Designing a minibinder for a Tupanvirus putative orfan protein

How can a small helical protein hold on to a surface where greasy and charged side chains lie side by side? The target, a putative orfan from Tupanvirus (possibly a single domain of it), presents phenylalanines and leucines among lysines and acidic residues. A binder must cover the nonpolar groups without cutting the charged ones off from water or a partner. All structures and outcomes here come from calculation, not measurement.

Target sequence: MEKFPEDFTAEALRNKLDGSTDKCLSKYREKIYNGFKCATTNYFEIHIDKDYSDYINHLMNRELRQVGLQGQINVRIEEYIVGGENDPEFQEFTERYLIIKPLKID

Starting binder: MRRSEREYEREYRELLDYLERALRSGRGLSPEQREAAELAYELLTENPDRPIVFAAVAYAMGLAA

The binder has 65 residues and three helices. Each variant is made from, and compared with, the template, meaning the best design so far. Changes are always to the binder, and target residues are identified as such.

1. Arg21 in helix 1 forms a salt bridge with target Glu2. In helix 2, Gln33 grazes target Phe4, Pro5 and Phe8, and Ala36 rests on target Phe8 and Thr9. What do Arg21→Leu, Gln33→Met and Ala36→Val do together? Prediction: The variant scores below the template and has no reliable pose. Losing the salt bridge or crowding the alanine's site could be responsible, but the changes cannot be separated.

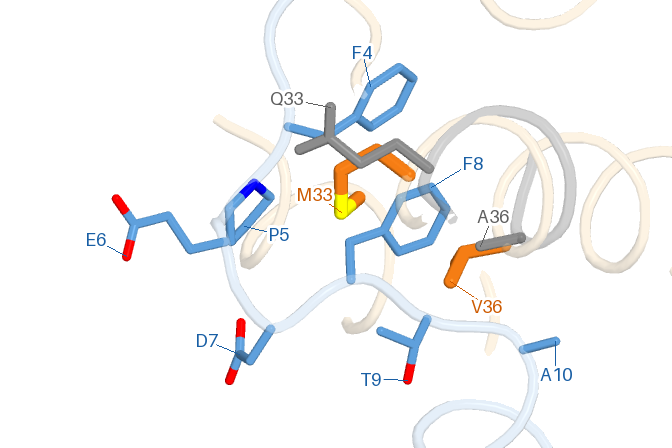
Ala36→Val and Gln33→Met are overlaid on the earlier pose near target Phe4, Pro5, Phe8 and Thr9, with old side chains gray, new ones orange and target residues blue. Throughout, dashed lines are the polar contacts of just the one model drawn; a bond that most other predictions lack is treated as absent in the text.

2. Val53 in helix 3 only brushes target Leu17. How does Val53→Trp fare? Prediction: The calculation disfavors it, and its placement on the target is uncertain. The bulky indole may need more room than this site offers.

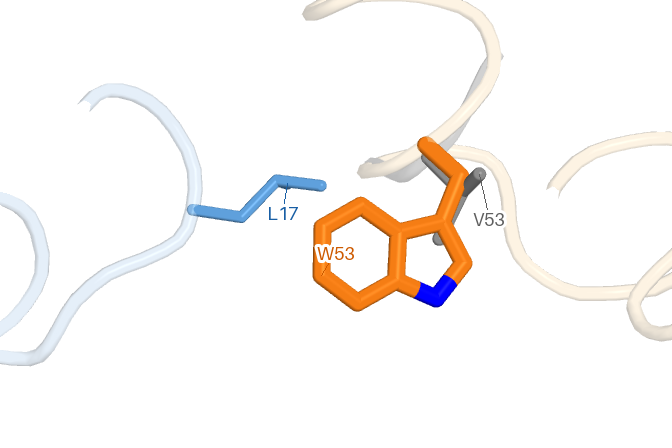
Val53→Trp is overlaid on the earlier pose beside target Leu17.

3. Ala56 in helix 3 lies against target Leu17 and Tyr55. What comes of Ala56→Thr? Prediction: This variant comes out ahead and becomes the template. Thr56 keeps those contacts, reaches target Lys16 and hydrogen bonds to target Tyr55, while binder Ala60 loses its packing on that lysine. Threonine's methyl and hydroxyl groups probably suit a spot that is partly greasy and partly polar.

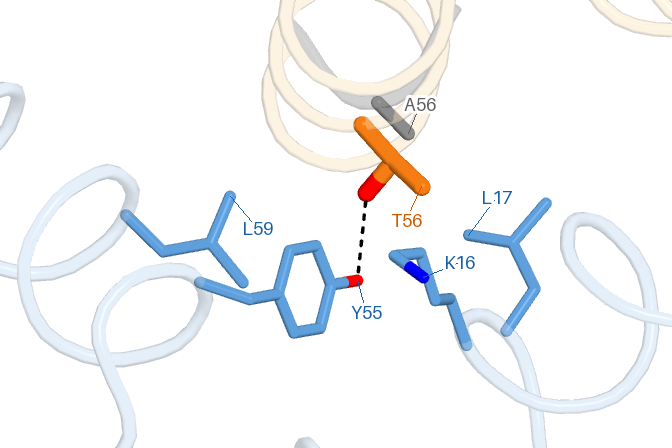
Ala56→Thr is shown with target Lys16, Leu17, Tyr55 and Leu59.

4. Ile52 in helix 3 makes glancing contact with target Leu17, Thr21, Asp22 and Leu25. Does Ile52→Tyr matter? Prediction: It scores level with the template, so isoleucine stays. The tyrosine packs against target Leu17, Thr21, Leu25 and Leu59 and hydrogen bonds to the backbone of target Lys16. Why these additions bring no gain is unclear.

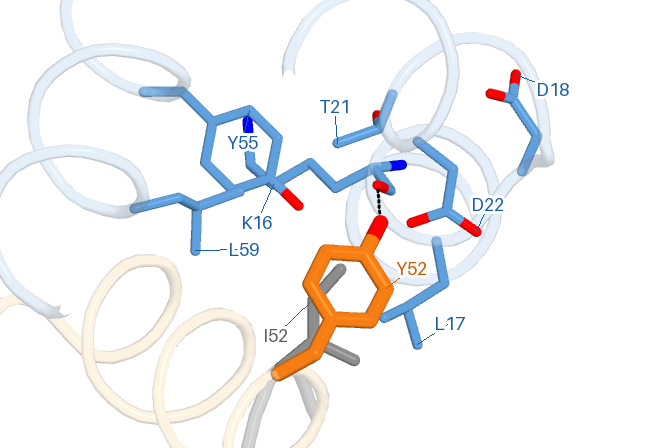
Ile52→Tyr is shown with target Lys16, Leu17, Thr21 and Leu59.

5. Phe54 in helix 3 leans on target Arg62. What is the effect of Phe54→Trp? Prediction: The two designs are about even, and the template stands. Tryptophan meets the same arginine, so the larger ring apparently adds little.

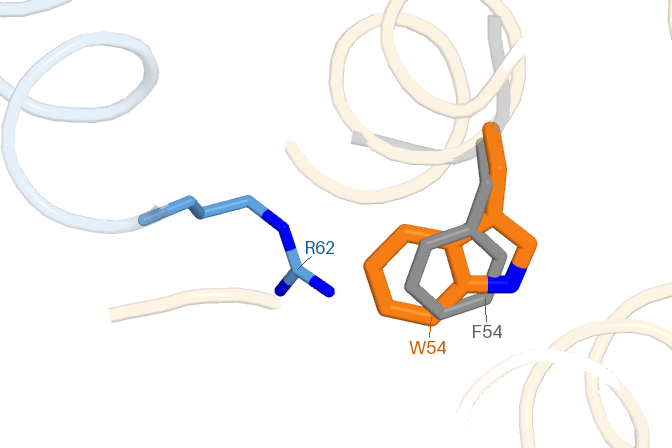
Phe54→Trp is shown beside target Arg62.

6. Tyr59 in helix 3 sits against target Lys16, Asp54, Tyr55 and His58. What happens with Tyr59→Phe, which removes its hydroxyl? Prediction: The calculation has no real preference, and tyrosine remains. Phenylalanine touches the same residues, suggesting that the hydroxyl is dispensable.

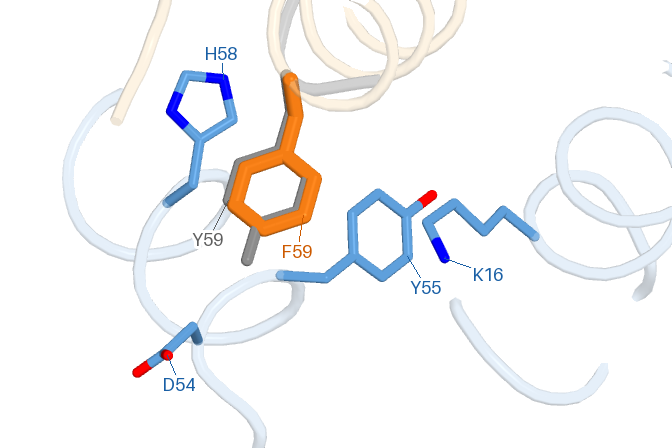
Tyr59→Phe is shown with target Lys16, Asp54, Tyr55 and His58.

7. Glu32 in helix 2 skims target Phe8, Ala36 lies on target Phe8 and Thr9, and Phe54 meets target Arg62. How do Glu32→Met, Ala36→Glu and Phe54→Asn fare together? Prediction: The variant falls far behind, with no dependable pose. Pressing a carboxylate against target Phe8 is plausibly costly, although the other changes may contribute.

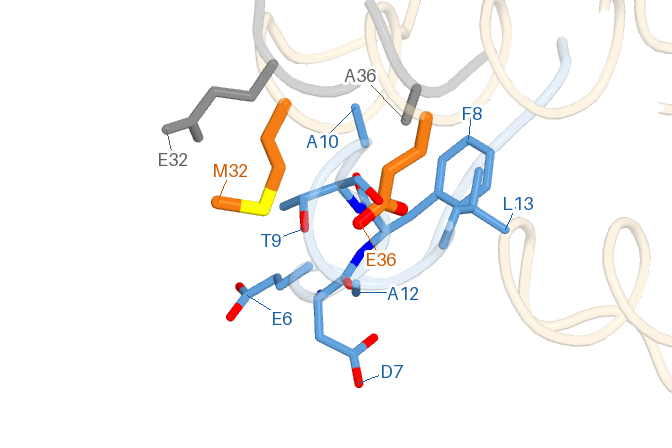
Ala36→Glu and Glu32→Met are overlaid on the earlier pose near target Phe8, Thr9 and Ala10.

8. Tyr59 still contacts target Lys16, Asp54, Tyr55 and His58. What about Tyr59→Val? Prediction: By the model, this variant is less likely to bind, and its position is unresolved. Valine is nonpolar like phenylalanine, but probably too short to cover the same surface.

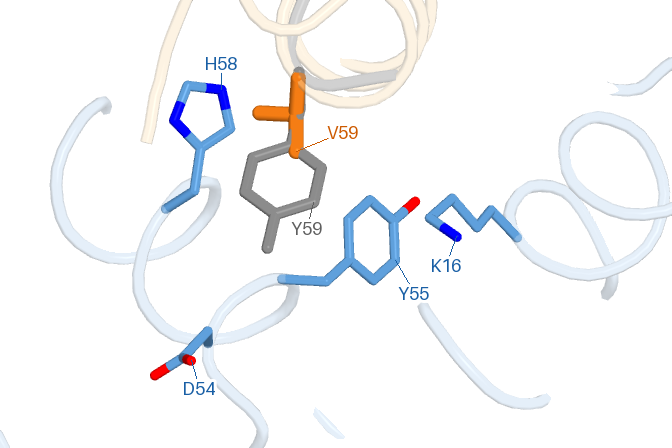
Tyr59→Val is overlaid on the earlier pose with target Lys16, Asp54, Tyr55 and His58.

9. Arg3 in helix 1 has no lasting target contact, Ala40 in helix 2 grazes target Phe8 and Leu13, and Tyr59 occupies its patch by target Tyr55. What follows from Arg3→Lys, Ala40→Thr and Tyr59→Gln? Prediction: The combination scores far below the template and cannot be placed with confidence. Losing the ring at position 59 would fit the valine result, but crowding at position 40 is also possible.

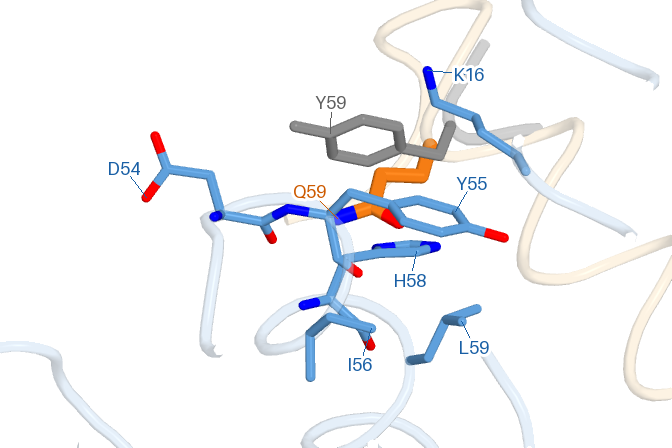
Tyr59→Gln is overlaid on the earlier pose near target Lys16, Asp54, Tyr55 and His58.

10. Arg21 pairs with target Glu2, Leu39 in helix 2 covers target Ala10, Leu13 and Arg14, and Ile52 brushes target Leu17, Thr21, Asp22 and Leu25. What do the conservative changes Arg21→Lys, Leu39→Ile and Ile52→Leu do? Prediction: They are strongly disfavored, and no trustworthy pose emerges. Each preserves charge or greasiness while altering shape, so exact fit seems to matter at one or more of these positions.

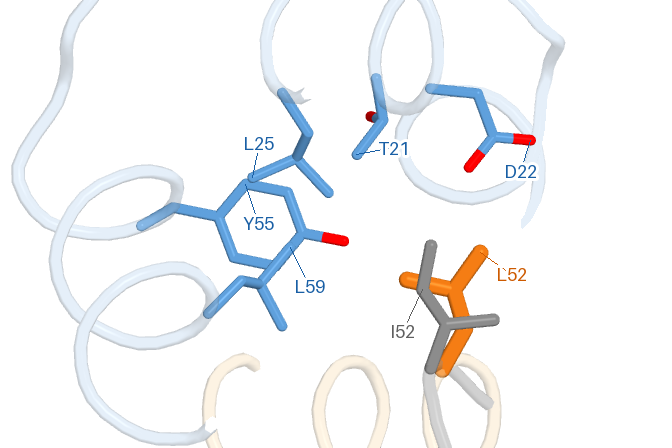
Ile52→Leu is shown with target Thr21, Asp22, Leu25, Tyr55 and Leu59.

11. Ala60 in helix 3 touches target Phe8 and Leu13. How does Ala60→Gln compare? Prediction: The calculation favors it, making this the new template. Gln60 retains those contacts, packs along target Lys16, and hydrogen bonds to that lysine and the backbone of target Asp7. Binder Gln33 also settles onto target Phe4. Glutamine probably fits because its methylene groups lie on nonpolar surface while its amide reaches polar partners.

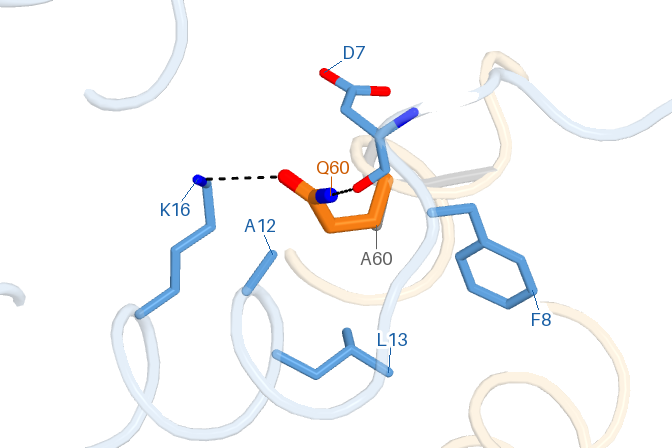
Ala60→Gln is shown with target Asp7, Phe8, Leu13 and Lys16.

12. Tyr18 in helix 1 rests on target Glu2 and Phe4. What does Tyr18→Leu change? Prediction: The variant roughly ties with the template and is not kept. Leucine touches only the phenylalanine, so an aromatic ring seems unnecessary here.

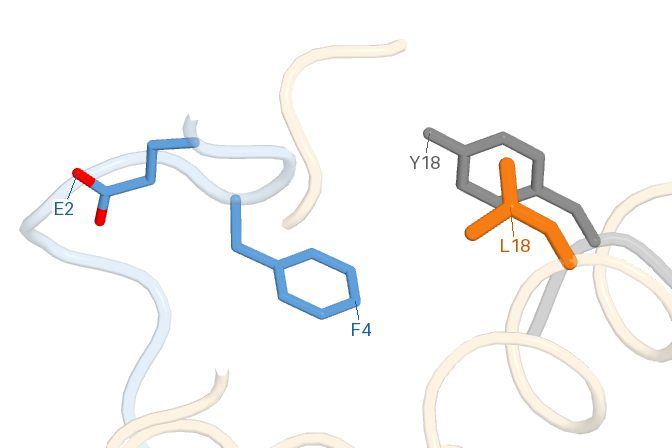
Tyr18→Leu is shown with target Glu2 and Phe4.

13. Tyr59 now lies against target Lys16, Tyr55 and His58. How does Tyr59→Glu fare? Prediction: The model makes binding much less likely and finds no convincing pose. Glutamate might have paired with the lysine, but it gives up the ring and brings negative charge near target Asp54. Both could count against it.

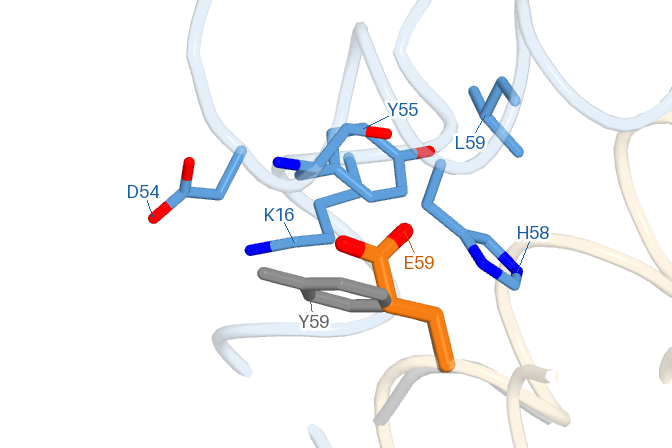
Tyr59→Glu is overlaid on the earlier pose with target Lys16, Asp54, Tyr55 and His58.

14. Tyr18 contacts target Glu2 and Phe4, Ala22 in helix 1 also meets that phenylalanine, and Arg50, in the loop before helix 3, skims target Asp22. What results from Tyr18→Arg, Ala22→Glu and Arg50→Val? Prediction: The variant comes out behind. The binder shifts, with Arg18 hydrogen bonding to the backbone of target Glu2, both Arg18 and Glu22 against target Phe4, and Val50 on target Tyr55. Binder Thr56 loses its hold on that tyrosine. The shift or the charges around the phenylalanine may be the cost, but no single change can be blamed.

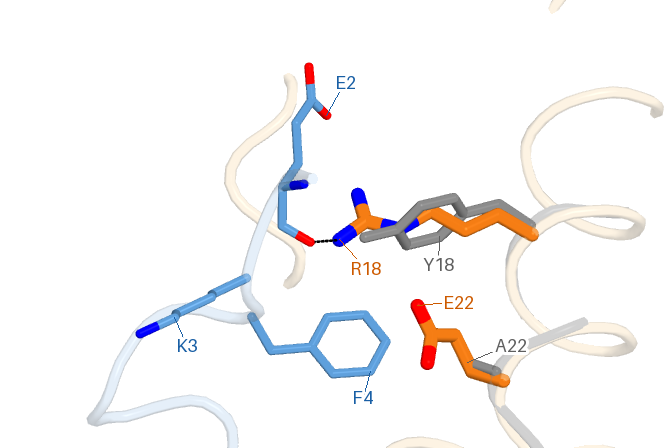
Tyr18→Arg and Ala22→Glu are shown near target Glu2, Lys3 and Phe4, with the old binder overlaid on the new pose.

15. Tyr18 remains against target Glu2 and Phe4. What about Tyr18→Val? Prediction: It scores about the same, leaving the template as it is. Valine makes no persistent target contact, and binder Gln33 slips off target Phe4. Position 18 therefore appears to contribute little.

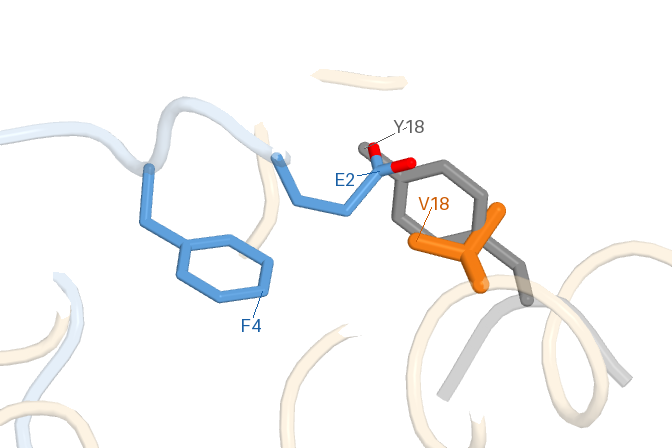
Tyr18→Val is shown with target Glu2 and Phe4.

16. Ala64, in the binder's tail, lightly touches target His58. What does Ala64→Arg do? Prediction: It scores below the template. The arginine forms a salt bridge with target Asp7, so the contacts do not explain the drop. An exposed ion pair on a mobile tail may simply be worth little.

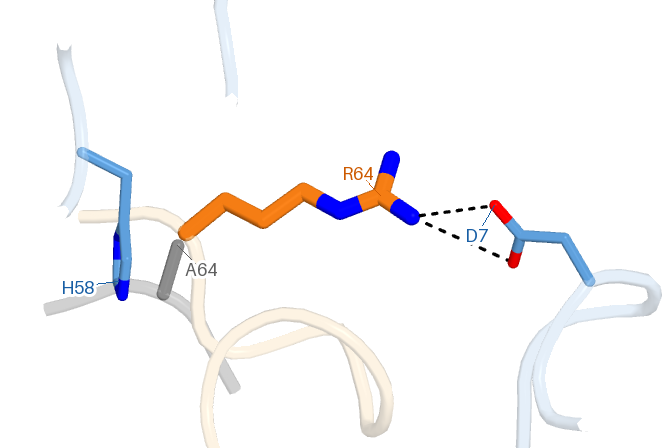
Ala64→Arg is shown with target Asp7 and His58.

17. Arg50 grazes target Asp22, while in helix 3 Val53 grazes target Leu17 and Val57 grazes target Leu13. How do Arg50→Ser, Val53→Ile and Val57→Ile fare together? Prediction: The variant comes out ahead, and all three changes enter the template. Ile53 packs on target Leu17 and Tyr55, Ile57 meets target Leu13, and Ser50 skims target Ser53 and Tyr55. Binder Asn47 gains contact with target Tyr55 and binder Ile52 with target Cys24, while binder Thr56 loses its hydrogen bond and binder Phe54 leaves target Arg62. A little extra bulk may fill gaps that tryptophan overfilled at position 53, though the credit cannot be divided.

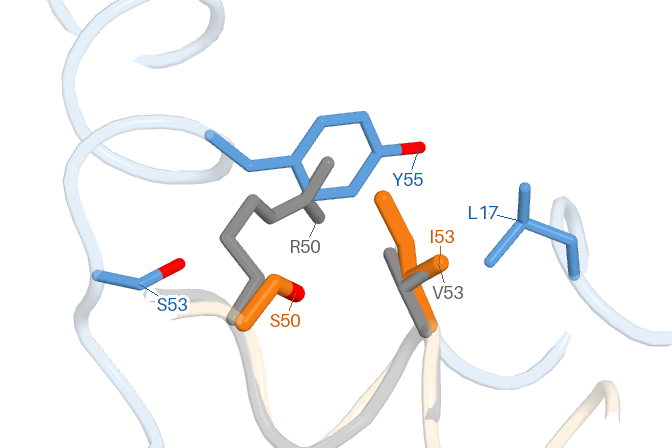
Val53→Ile and Arg50→Ser are shown near target Leu17, Ser53 and Tyr55, with the old binder overlaid on the new pose.

18. Phe54 now has no stable contact with the target. What comes of Phe54→Leu? Prediction: The variant scores far above the template and replaces it. Leu54 has no stable contact either. Elsewhere, binder Gln33 packs on target Phe4, binder Ile52 reaches target Ser20, and binder Ile57 leaves target Leu13. These adjustments do not clearly explain so large a gain. Perhaps leucine lets helix 3 sit better within the binder's own fold.

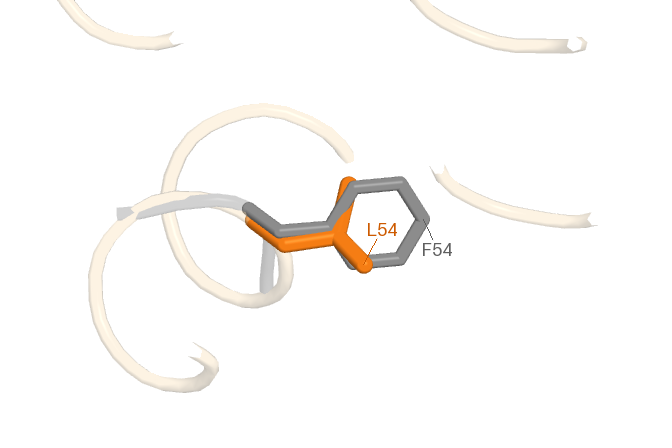
Phe54→Leu is shown with no target residue close enough to be drawn.

19. Glu32 barely reaches target Phe8, Thr9 and Ala10. What does the charge reversal Glu32→Arg do? Prediction: The calculation rates both designs about equally, so glutamate stays. Arg32 lies on target Thr9, and binder Arg27 picks up target Met1. This edge position seems to accept either charge.

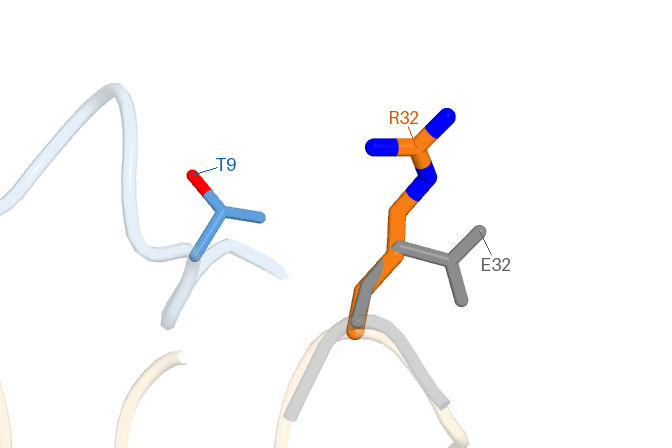
Glu32→Arg is shown beside target Thr9.

The best design overall is variant 18, which carries Arg50→Ser, Val53→Ile, Phe54→Leu, Ala56→Thr, Val57→Ile and Ala60→Gln. It scores far above the starting binder, and its interface is predicted with confidence.

Final binder: MRRSEREYEREYRELLDYLERALRSGRGLSPEQREAAELAYELLTENPDSPIILATIAYQMGLAA

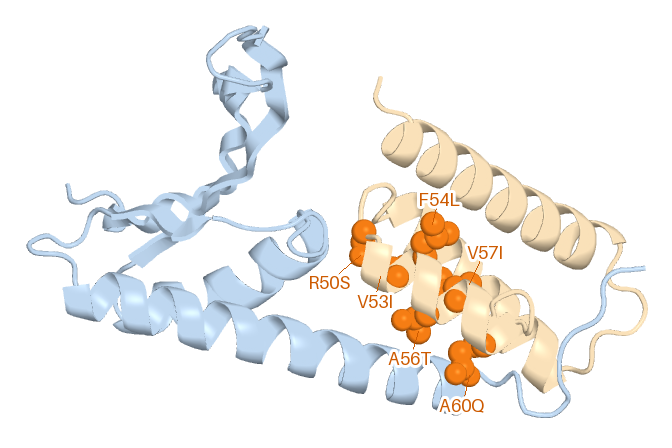
The final complex shows the target in pale blue and the binder in pale orange, with side chains that differ from the start as orange spheres.

So what does this target want from a binder? The predictions favor nonpolar cover for target Phe4, Phe8, Leu13, Leu17 and Tyr55. Binder Leu19, Ala22, Leu29 and Met61 gather around the first of these, Ala36 and Met61 meet the second, and Leu39, Leu43 and Ile53 cover the rest. At the rim, binder Arg21 pairs with target Glu2, and binder Glu5 with target Lys50. Most of these binder positions were never tested alone, so their importance is inferred from the modelled structure.

On the binder's helix 3, the calculations favor a medium-sized nonpolar residue at 53, leucine at 54, threonine at 56, an aromatic ring at 59 and glutamine at 60. The hydrogen bonds first made by Thr56 and Gln60 are absent from the final model, so their packing around target Lys16 may be the more lasting contribution. Binder positions 18 and 32 look tolerant.

The predictions argue against tryptophan at binder position 53, valine or glutamate at 59, and arginine at 64. Less certainly, because the changes came in groups, they discourage enlarging Ala36, placing charges against target Phe4, and disturbing Arg21 or Leu39.